# Mutating a nanobody against an Agaricomycetes HAD hydrolase

The target was a HAD hydrolase subfamily IA REG-2-like protein from Agaricomycetes, possibly a single domain of it.

Target sequence: MIRLVIFDAFGTILAPRLPVYVQYSQTFAPYLGVLDPDALKSAFRVALKQLQVEKPVYENGAEGWWGEVIKRTAVGAGADPQTVDKSLPEIVPKLMKRFSSREGYKAFDDSLPTLEKLRAMGVKSALVSNADSRMRLVLDDLSLSPHLTEILISEEEGIEKPAKEIFARACQRVGVGLDEAVHVGDELDGDYYGASKAGLQALLVRRPGPEGDDERKEEGENLCGVTVVHSLLEVADWVQQKNSGKK

Starting nanobody (VHH): EVQLVESGGGVVQPGRSLRLSCAASGFDLGYSTMHWVRQAPGKGLEWIGNINSDGTTNYNPSLKSLVTISRDDSTNTLYLQMNSLRAEDTAIYYCARRLNPGKDWFGLPPPSFYWGKGTLVTVSS

Predicted starting complex, target first:
């Protein structure tokens, strides 16, 4: 009998409100002019990789480290370096706020209805996310937190998916057995196989259309033998079906 | 629960060597990238080096000749060997586990580390 559904966050319960690089472009525009989102995407990946090698930890705090990533991203996409330096003290806080709030994120249309349906069925919901504490701010701002019995953030827990310990900890905190829980996420290794190997049931999310499926499909993935859902409402249906053969 | 507990700190004279330990529990060191980081009084964090899951080590170029990172998977313990210590090496020394952020972040990627409590090394004559 399934008594707990554990949700992944990004790509499962919530998504960026606009494509990430469009949001960067919008935030930069009043200061730097319009920068092409594809150029921003390429520059961001280069900047992140470079800085993780050059400064594996943030010597002068996380904001300084992020400021350097943001600077290199803007310059790499064609912004004037002197203008970036001048504007960075205003840009960085705006990006931090955007990506800690509903300004940057939204819940999928089926997220709240699914959580409410599970609650009506007497099934608890929890969240496990490979993220930092900003995820809590987003969940609060989107009014999702009251529907989640437990929220586990990898940064706070010190372990991340696919380690079995984070799945086991979620079950322990809710007070259910591993075989009474199902994990729902959109990463094959991190979510589906991670949860399955930990002794949970697992469902892989593959949403149709541009709402995340195309950005969340993994290169070369093989879904043979994988249980796939195309919406969160299908998760509630799957749980109802699993529980209908037992009291 | 995940825990990182550093030990081996204390007062040491210049020119001496010191070995710090980091006892890990709640996860396997052999599947993690582990770091040593220090913070001198009134300064920011300084990366010392890391050891990857495959045993490969990388070091801060300014410290490379003075430090060695190793681990013992059978005791789940990480080590930092420091040689030829100087007053400027006085700091709190932390071990840290790098968390793999996956794709549950976007916008500003989390620089995700899980930190130990630290151990103080004072280099003083």
């Amino acid at each position: 009998m399934i008594r707990l559904v554990i949700f992944d966050a990004f790509g499962t319960i919530l998504a960026p409100r606009l494509p990430v690089y469009v949001q960067y472009s919008q935030t930069f525009a009043p200061y730097l002019g319009v920068l092409d989102p594809d150029a921003l995407k390429s520059a961001f990946r280069v900047a992140l990789k470079q800085l993780q090698v050059e400064k594996p930890v943030y010597e002068n705090g996380a904001e300084g480290w992020w400021g350097e990533v943001i600077k290199r991203t803007a310059v790499g996409a064609g912004a004037d370096p002197q203008t970036v330096d001048k504007s960075l003290p205003e840009i960085v806080p705006k990006l931090m706020k955007r990506f800690s709030s509903r300004e940057g994120y939204k819940a999928f249309d089926d997220s709240l209805p699914t959580l409410e349906k599970l609650r009506a069925m007497g099934v608890k919901s929890a969240l496990v996310s490979n993220a930092d504490s900003r995820m809590r701010l987003v969940l609060d701002d989107l009014s999702l937190s009251p529907h989640l019995t437990e929220i586990l953030i990898s940064e706070e827990e010190g372990i991340e998916k696919p380690a079995k310990e984070i799945f086991a900890r979620a079950c322990q905190r809710v007070g259910v057995g591993l075989d009474e829980a199902v994990h729902v996420g959109d990463e094959l290794d991190g979510d589906y196989y991670g949860a399955s190997k930990a002794g949970l049931q697992a469902l892989l999310v593959r949403r149709p259309g541009p709402e995340g499926d195309d950005e969340r499909k993994e290169e070369g993935e093989n879904l043979c033998g994988v249980t796939v859902v195309h919406s969160l409402l299908e998760v509630a249906d799957w749980v109802q079906q699993k529980n209908s053969g037992k009291k | 629960e995940v825990q990182l507990v550093e030990s081996g700190g204390g007062v040491v004279q210049p020119g001496r060597s010191l070995r710090l330990s980091c006892a890990a529990s709640g996860f396997d060191l052999g599947y993690s990238t582990m770091h040593w980081v220090r913070q001198a009084p009134g300064k920011g964090l300084e990366w010392i080096g890391n050891i990857n899951s495959d045993g490969t080590t990388n070091y801060n170029p300014s410290l490379k000749s003075l430090v060695t990172i190793s681990r013992d998977d059978s005791t789940n313990t990480l080590y930092l060997q420091m040689n030829s210590l100087r007053a400027e090496d006085t700091a709190i020394y932390y071990c840290a586990r790098r968390l793999n952020p996956g794709k549950d972040w976007f916008g500003l990627p989390p620089p995700s580390f899980y930190w130990g409590k630290g151990t103080l090394v004072t280099v003083s004559s």

Residues are numbered sequentially along each chain, without an antibody numbering scheme. All structures and binding effects here, however plausible, were computed rather than measured.

In the starting model, CDR3 made most of the contacts. Binder residues R97, L99 and N100 met the target loop at G158 to E160. Further along, binder W105 to P111 lay against a largely hydrophobic surface that included target F10, F44, L48 and W66. Binder F113 and framework residue W47 touched the target loop around V57.

Each trial was compared with the best design so far, called the reference, which was initially the starting nanobody.

## Trial 1: P101L

P101L, in CDR3, was predicted to be harmless but no help, so the reference stayed. The proline had only grazed target N130, whereas leucine rested against neighboring A131. Elsewhere, binder P110 gained contact with target W66 while binder W105 and F106 lost some packing, so the changes may have canceled out.

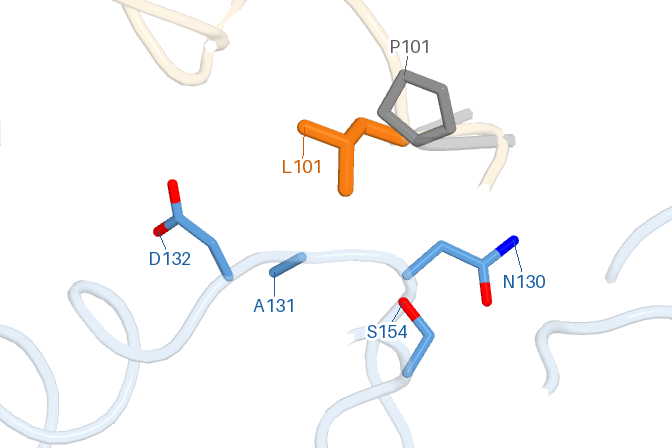
P101L beside target N130, A131, D132 and S154, with the old side chain gray, the new one orange and target residues blue. Dashes in these pictures mark polar contacts in a single prediction; a bond that most other predictions lack is treated as absent in the text.

## Trial 2: R97G

R97G was predicted to impair binding severely and was dropped. At the base of CDR3, arginine had formed a salt bridge with target E160 and a hydrogen bond to the backbone of target G158. Glycine has no side chain to do either, and the variant could not be placed reliably, suggesting that arginine anchored the loop.

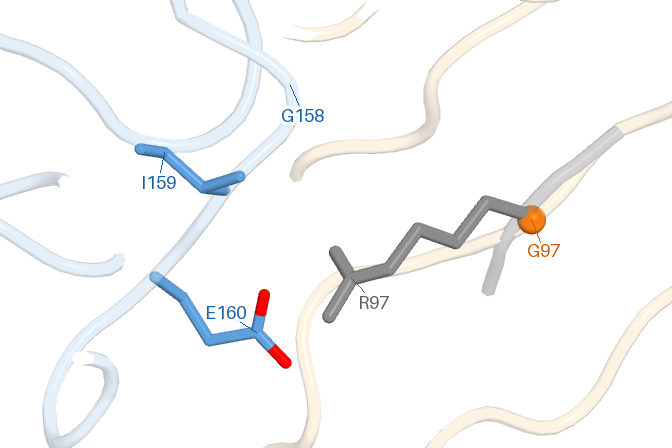
R97G laid onto the reference pose, near target G158, I159 and E160.

## Trial 3: P101S

With P101S, the nanobody was predicted to bind worse, and proline was retained. Serine, like proline, only brushed target N130, while binder W105 shifted from target F44 to F10. Since leucine had been tolerated, this position may prefer a nonpolar side chain, though the contacts offered no clear explanation.

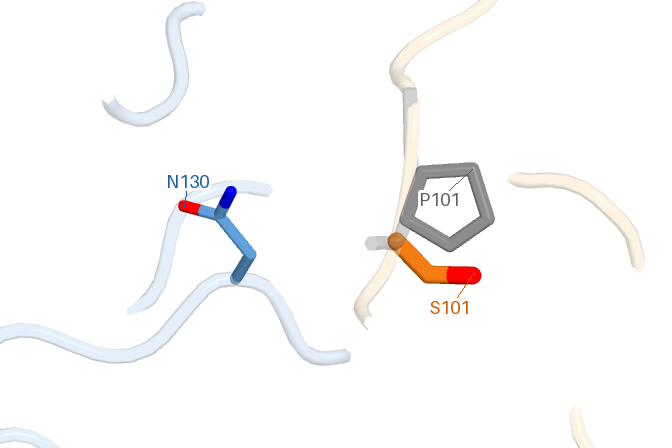
P101S next to target N130.

## Trial 4: F113M

The F113M variant was expected to be a much weaker binder and was set aside. Late in CDR3, phenylalanine had leaned on target V57. Methionine is also hydrophobic, but its flexible chain may be a poor substitute for a flat, rigid ring. No dependable pose emerged to show its contacts.

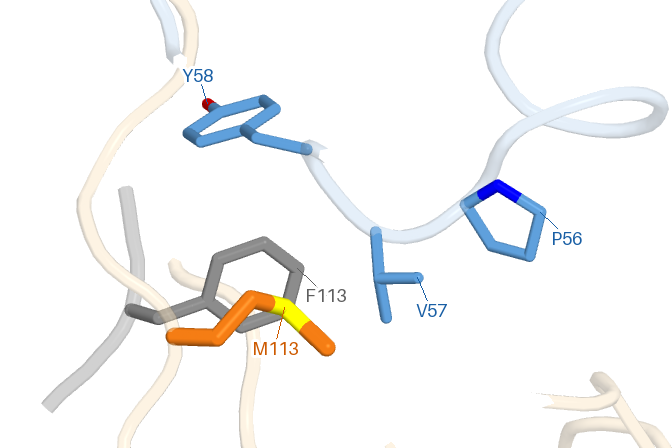
F113M with target P56, V57 and Y58.

## Trial 5: K103W

K103W, in the middle of CDR3, was predicted to be very harmful and was rejected. Lysine had made only glancing contact with target E187, and the variant's placement was uncertain. Losing a positive charge near an acidic residue could have mattered, as could the bulk of tryptophan.

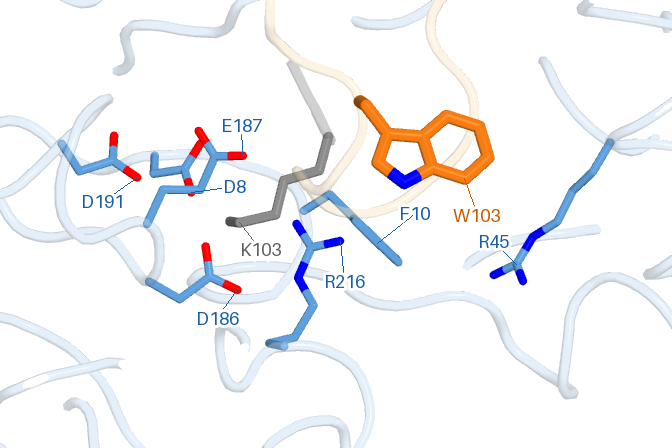
K103W overlaid on the reference pose, near target residues including D186, E187 and R216.

## Trial 6: K103D

K103D was predicted to diminish binding, so lysine stayed. Aspartate put a negative charge close to target E187, and binder W105 moved from target F44 to F10. Both replacements at position 103 removed the positive charge, which suggests that lysine contributed electrostatically despite making little direct contact.

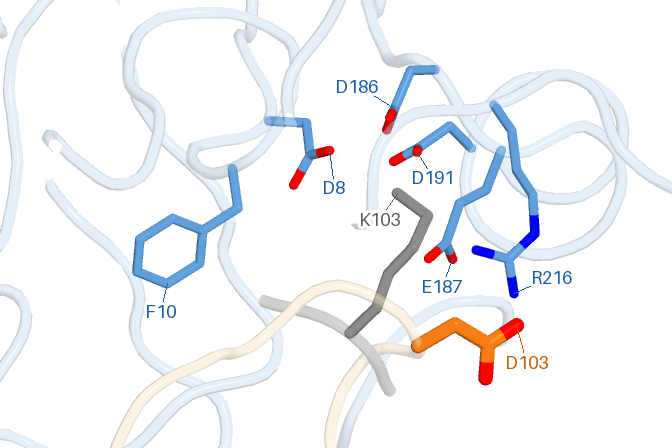
K103D among target residues including D8, D186 and E187.

## Trial 7: P109G

P109G was predicted to improve binding, and this variant became the reference. The CDR3 proline had sat against F44, L48 and W66 of the target's helices, whereas glycine only skimmed target W66 and R134.

The rest of the loop rearranged its contacts. Binder G102 gained a backbone hydrogen bond with target N130, and binder D104 and W105 settled against target F10. Meanwhile W105 left target F44, and binder F106 left target F10 and P16. Replacing rigid proline with flexible glycine probably allowed a better overall fit at the price of local packing.

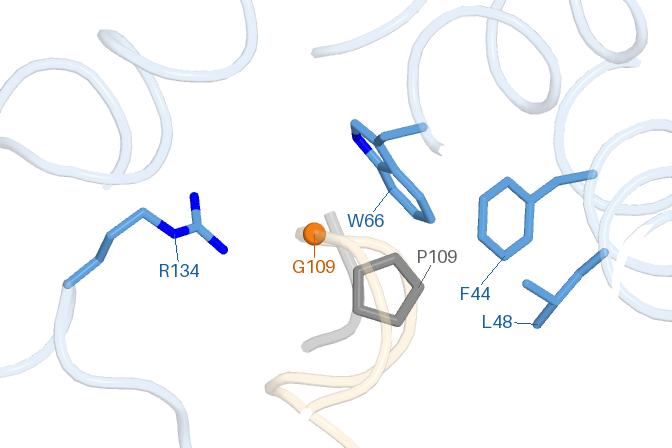
P109G facing target F44, L48, W66 and R134.

## Trial 8: L99W

The nanobody carrying L99W was predicted to bind far worse and was discarded. Leucine, early in CDR3, had contacted target E155 and G158. Tryptophan spread across target N130, A131, D132, S154 and E155, but framework L45 lost its backbone hydrogen bond to target E59, and binder F106 came away from target F44. The large ring may have won its contacts by displacing other parts of the binder.

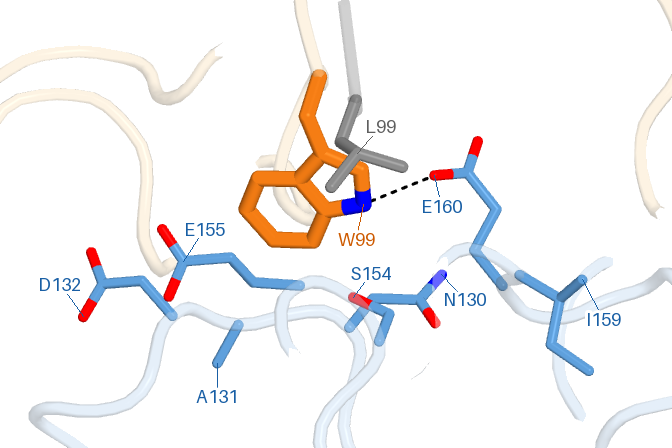
L99W amid target residues including N130, A131, D132, S154 and E155.

## Trial 9: G102I

G102I was predicted to be harmful and was not kept. Isoleucine lay against target N130 and A131, but glycine's backbone hydrogen bond to N130 disappeared, along with the contact between binder F106 and target F44. A branched side chain plausibly disturbed the close approach of CDR3 to this target loop.

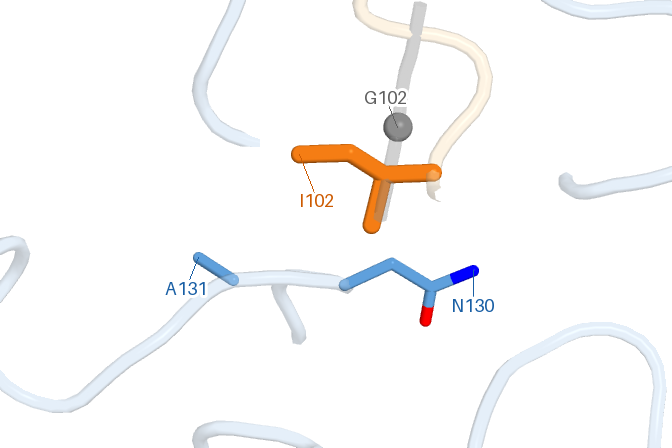
G102I alongside target N130 and A131.

## Trial 10: Y114T

Predicted binding was essentially unchanged by Y114T, and the reference kept its tyrosine. At the end of CDR3, the ring had rested on target G158, while threonine hydrogen-bonded to that residue's backbone. Some contacts elsewhere shifted or lapsed, including the bond from binder L45 to target E59. An aromatic ring appeared dispensable here.

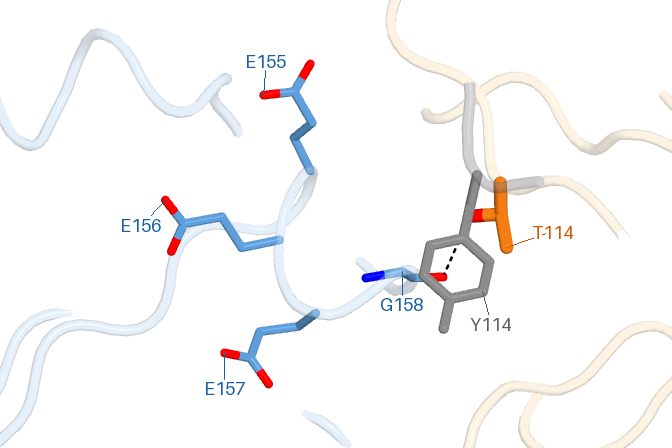
Y114T near target E155, E156, E157 and G158.

## Trial 11: G109L

G109L was predicted to impair binding, so glycine remained. Leucine pressed against target D132 and R134, where glycine had made little or no contact. Binder W105 lost its packing on those same residues and its hydrogen bond to D132. With both proline and leucine faring worse than glycine, position 109 seemed most useful when it left room for its neighbors.

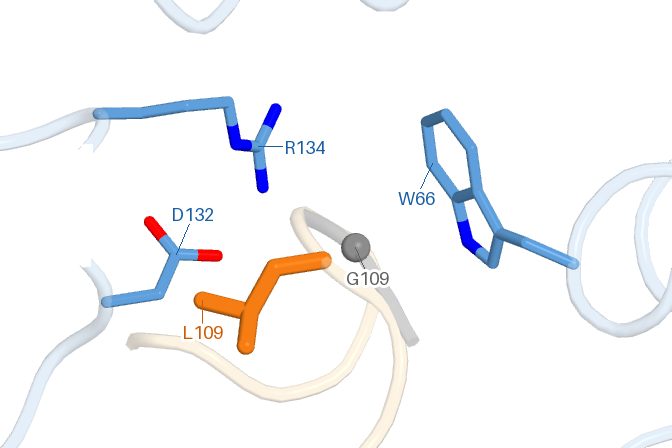
G109L with target W66, D132 and R134.

## Trial 12: F106Q

The F106Q variant was expected to be a stronger binder and became the reference, now P109G+F106Q. The CDR3 phenylalanine had been lying against target F44 and L48, whereas glutamine found no consistent partner. The contacts did not explain the gain, although the ring may have constrained the loop more than its packing was worth.

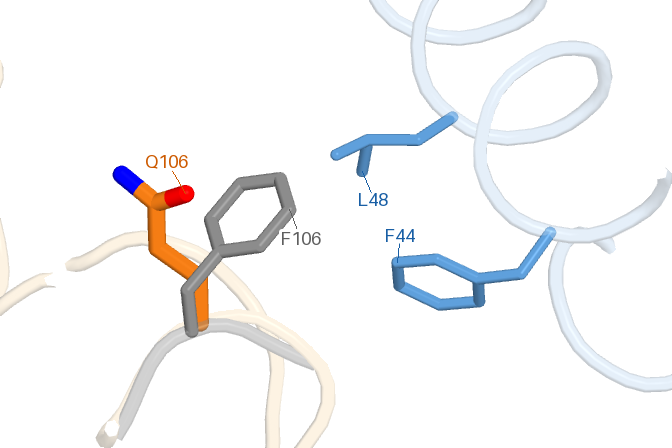
F106Q beside target F44 and L48.

## Trial 13: F113M

Tried on the updated reference, F113M was predicted to diminish binding and was left out. Phenylalanine now covered target V57 and Y58, while methionine held no lasting contact. Binder R98 gained a hydrogen bond to the backbone of target P56, but binder K103 approached the similarly charged target R216. Losses in both backgrounds pointed to a need for the ring.

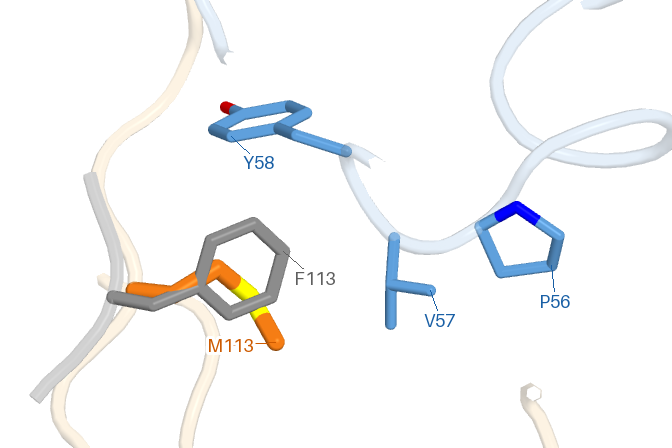
F113M next to target P56, V57 and Y58.

## Trial 14: G107A

G107A was predicted to boost binding and joined the earlier mutations in the reference. Alanine preserved glycine's backbone hydrogen bond to target Y24 and added contact with target F44. Nearby, binder W105 moved from target F10 to target Y105. The added methyl group probably filled a small hydrophobic space between CDR3 and the target's helices.

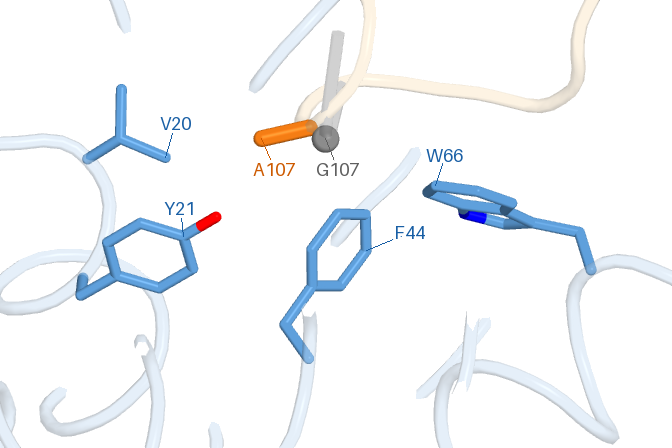
G107A among target V20, Y21, F44 and W66.

## Trial 15: D104E

D104E was predicted to leave binding about the same and was not adopted. Both CDR3 side chains touched target F10. The longer glutamate escaped the like charge of target D186 but gave up the salt bridge to target R216, and binder K103 lost contact with target E187. Reduced repulsion may have balanced lost attraction.

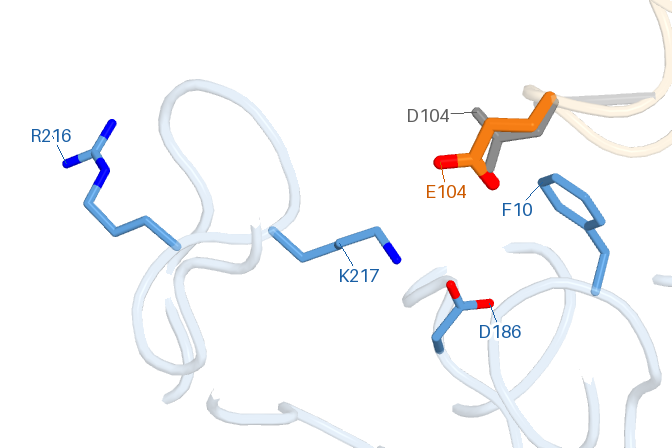
D104E near target F10, D186, R216 and K217.

## Trial 16: G102E

With G102E, the nanobody was expected to be a weaker binder, and the reference stood. The backbone hydrogen bond to target N130 survived, but glutamate sat near acidic target D8 and E187, and binder K103 lost its packing on E187. Together with the isoleucine result, this suggested little tolerance for a sizable side chain, with charge repulsion an added cost.

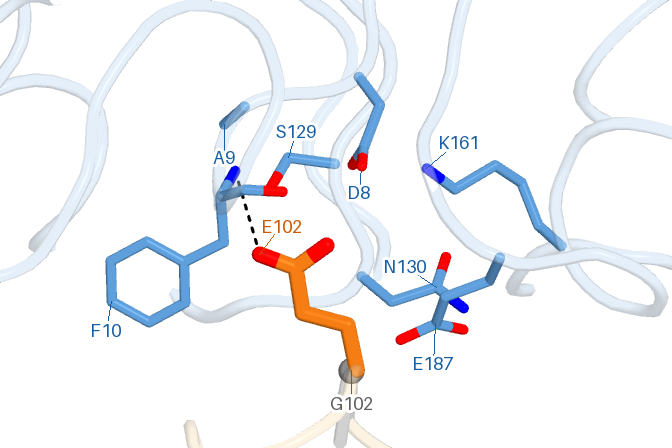
G102E surrounded by target residues including D8, N130 and E187.

## Trial 17: P111I

The P111I variant was predicted to bind worse and was not carried forward. Isoleucine maintained the backbone hydrogen bond to target Y58 but lost proline's packing against target Y58 and W65. Binder L99 also lost contact with target E160. Proline rings often stack well on aromatic side chains, which may explain the preference at this CDR3 position.

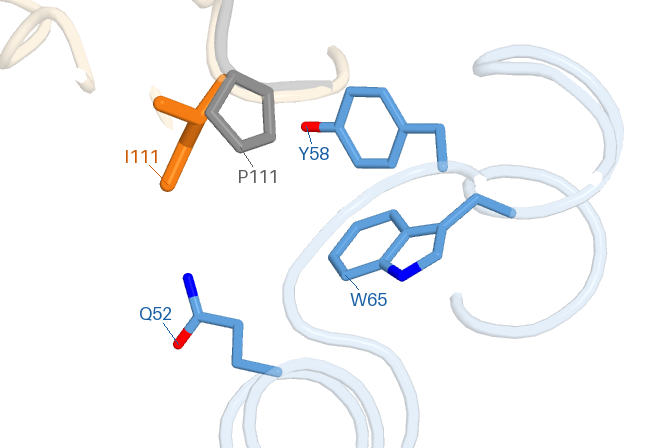
P111I with target Q52, Y58 and W65.

## The resulting design: P109G+F106Q+G107A

The best design overall was P109G+F106Q+G107A, predicted to bind far better than the starting nanobody.

Final sequence: EVQLVESGGGVVQPGRSLRLSCAASGFDLGYSTMHWVRQAPGKGLEWIGNINSDGTTNYNPSLKSLVTISRDDSTNTLYLQMNSLRAEDTAIYYCARRLNPGKDWQALGPPSFYWGKGTLVTVSS

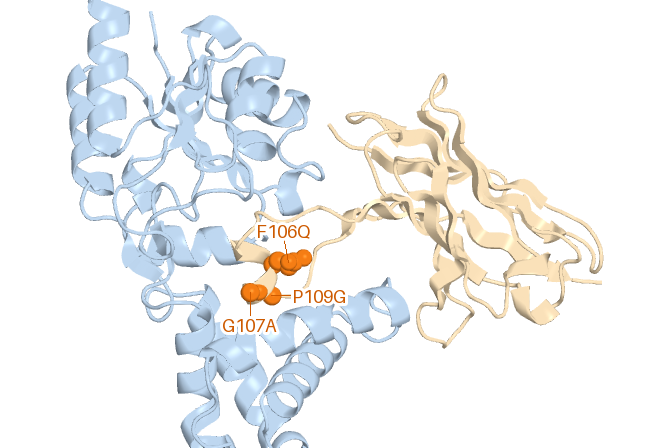
The whole final complex, with the target pale blue, the binder pale orange and the side chains that differ from the start as orange spheres.

## What this target wants from a binder

The predictions favored keeping the anchors on either side of CDR3: arginine at 97 for target G158 and E160, leucine at 99 beside it, proline at 111 for target Y58 and W65, and phenylalanine at 113 for target V57 and Y58. In the final model, binder N100, W105 and L108 and framework L45 and W47 also carried the interface, although no mutation tested them.

Between the anchors, the predictions favored glycine at 102 against the backbone of target N130, lysine at 103 near target E187, alanine at 107 against target F44, and glycine at 109. Glutamine, which touched target L48 in the final model, was preferred to phenylalanine at 106. Leucine at 101, glutamate at 104 and threonine at 114 were tolerated without predicted gain.

The models argued against stripping the side chain from position 97, adding bulk at 99, 102, 103 or 109, and placing negative charge at 102 or 103. They also disfavored serine at 101, isoleucine at 111 and methionine at 113. Extra contacts at the mutated residue were a poor guide to predicted binding, which seemed to depend more on how the whole loop fitted.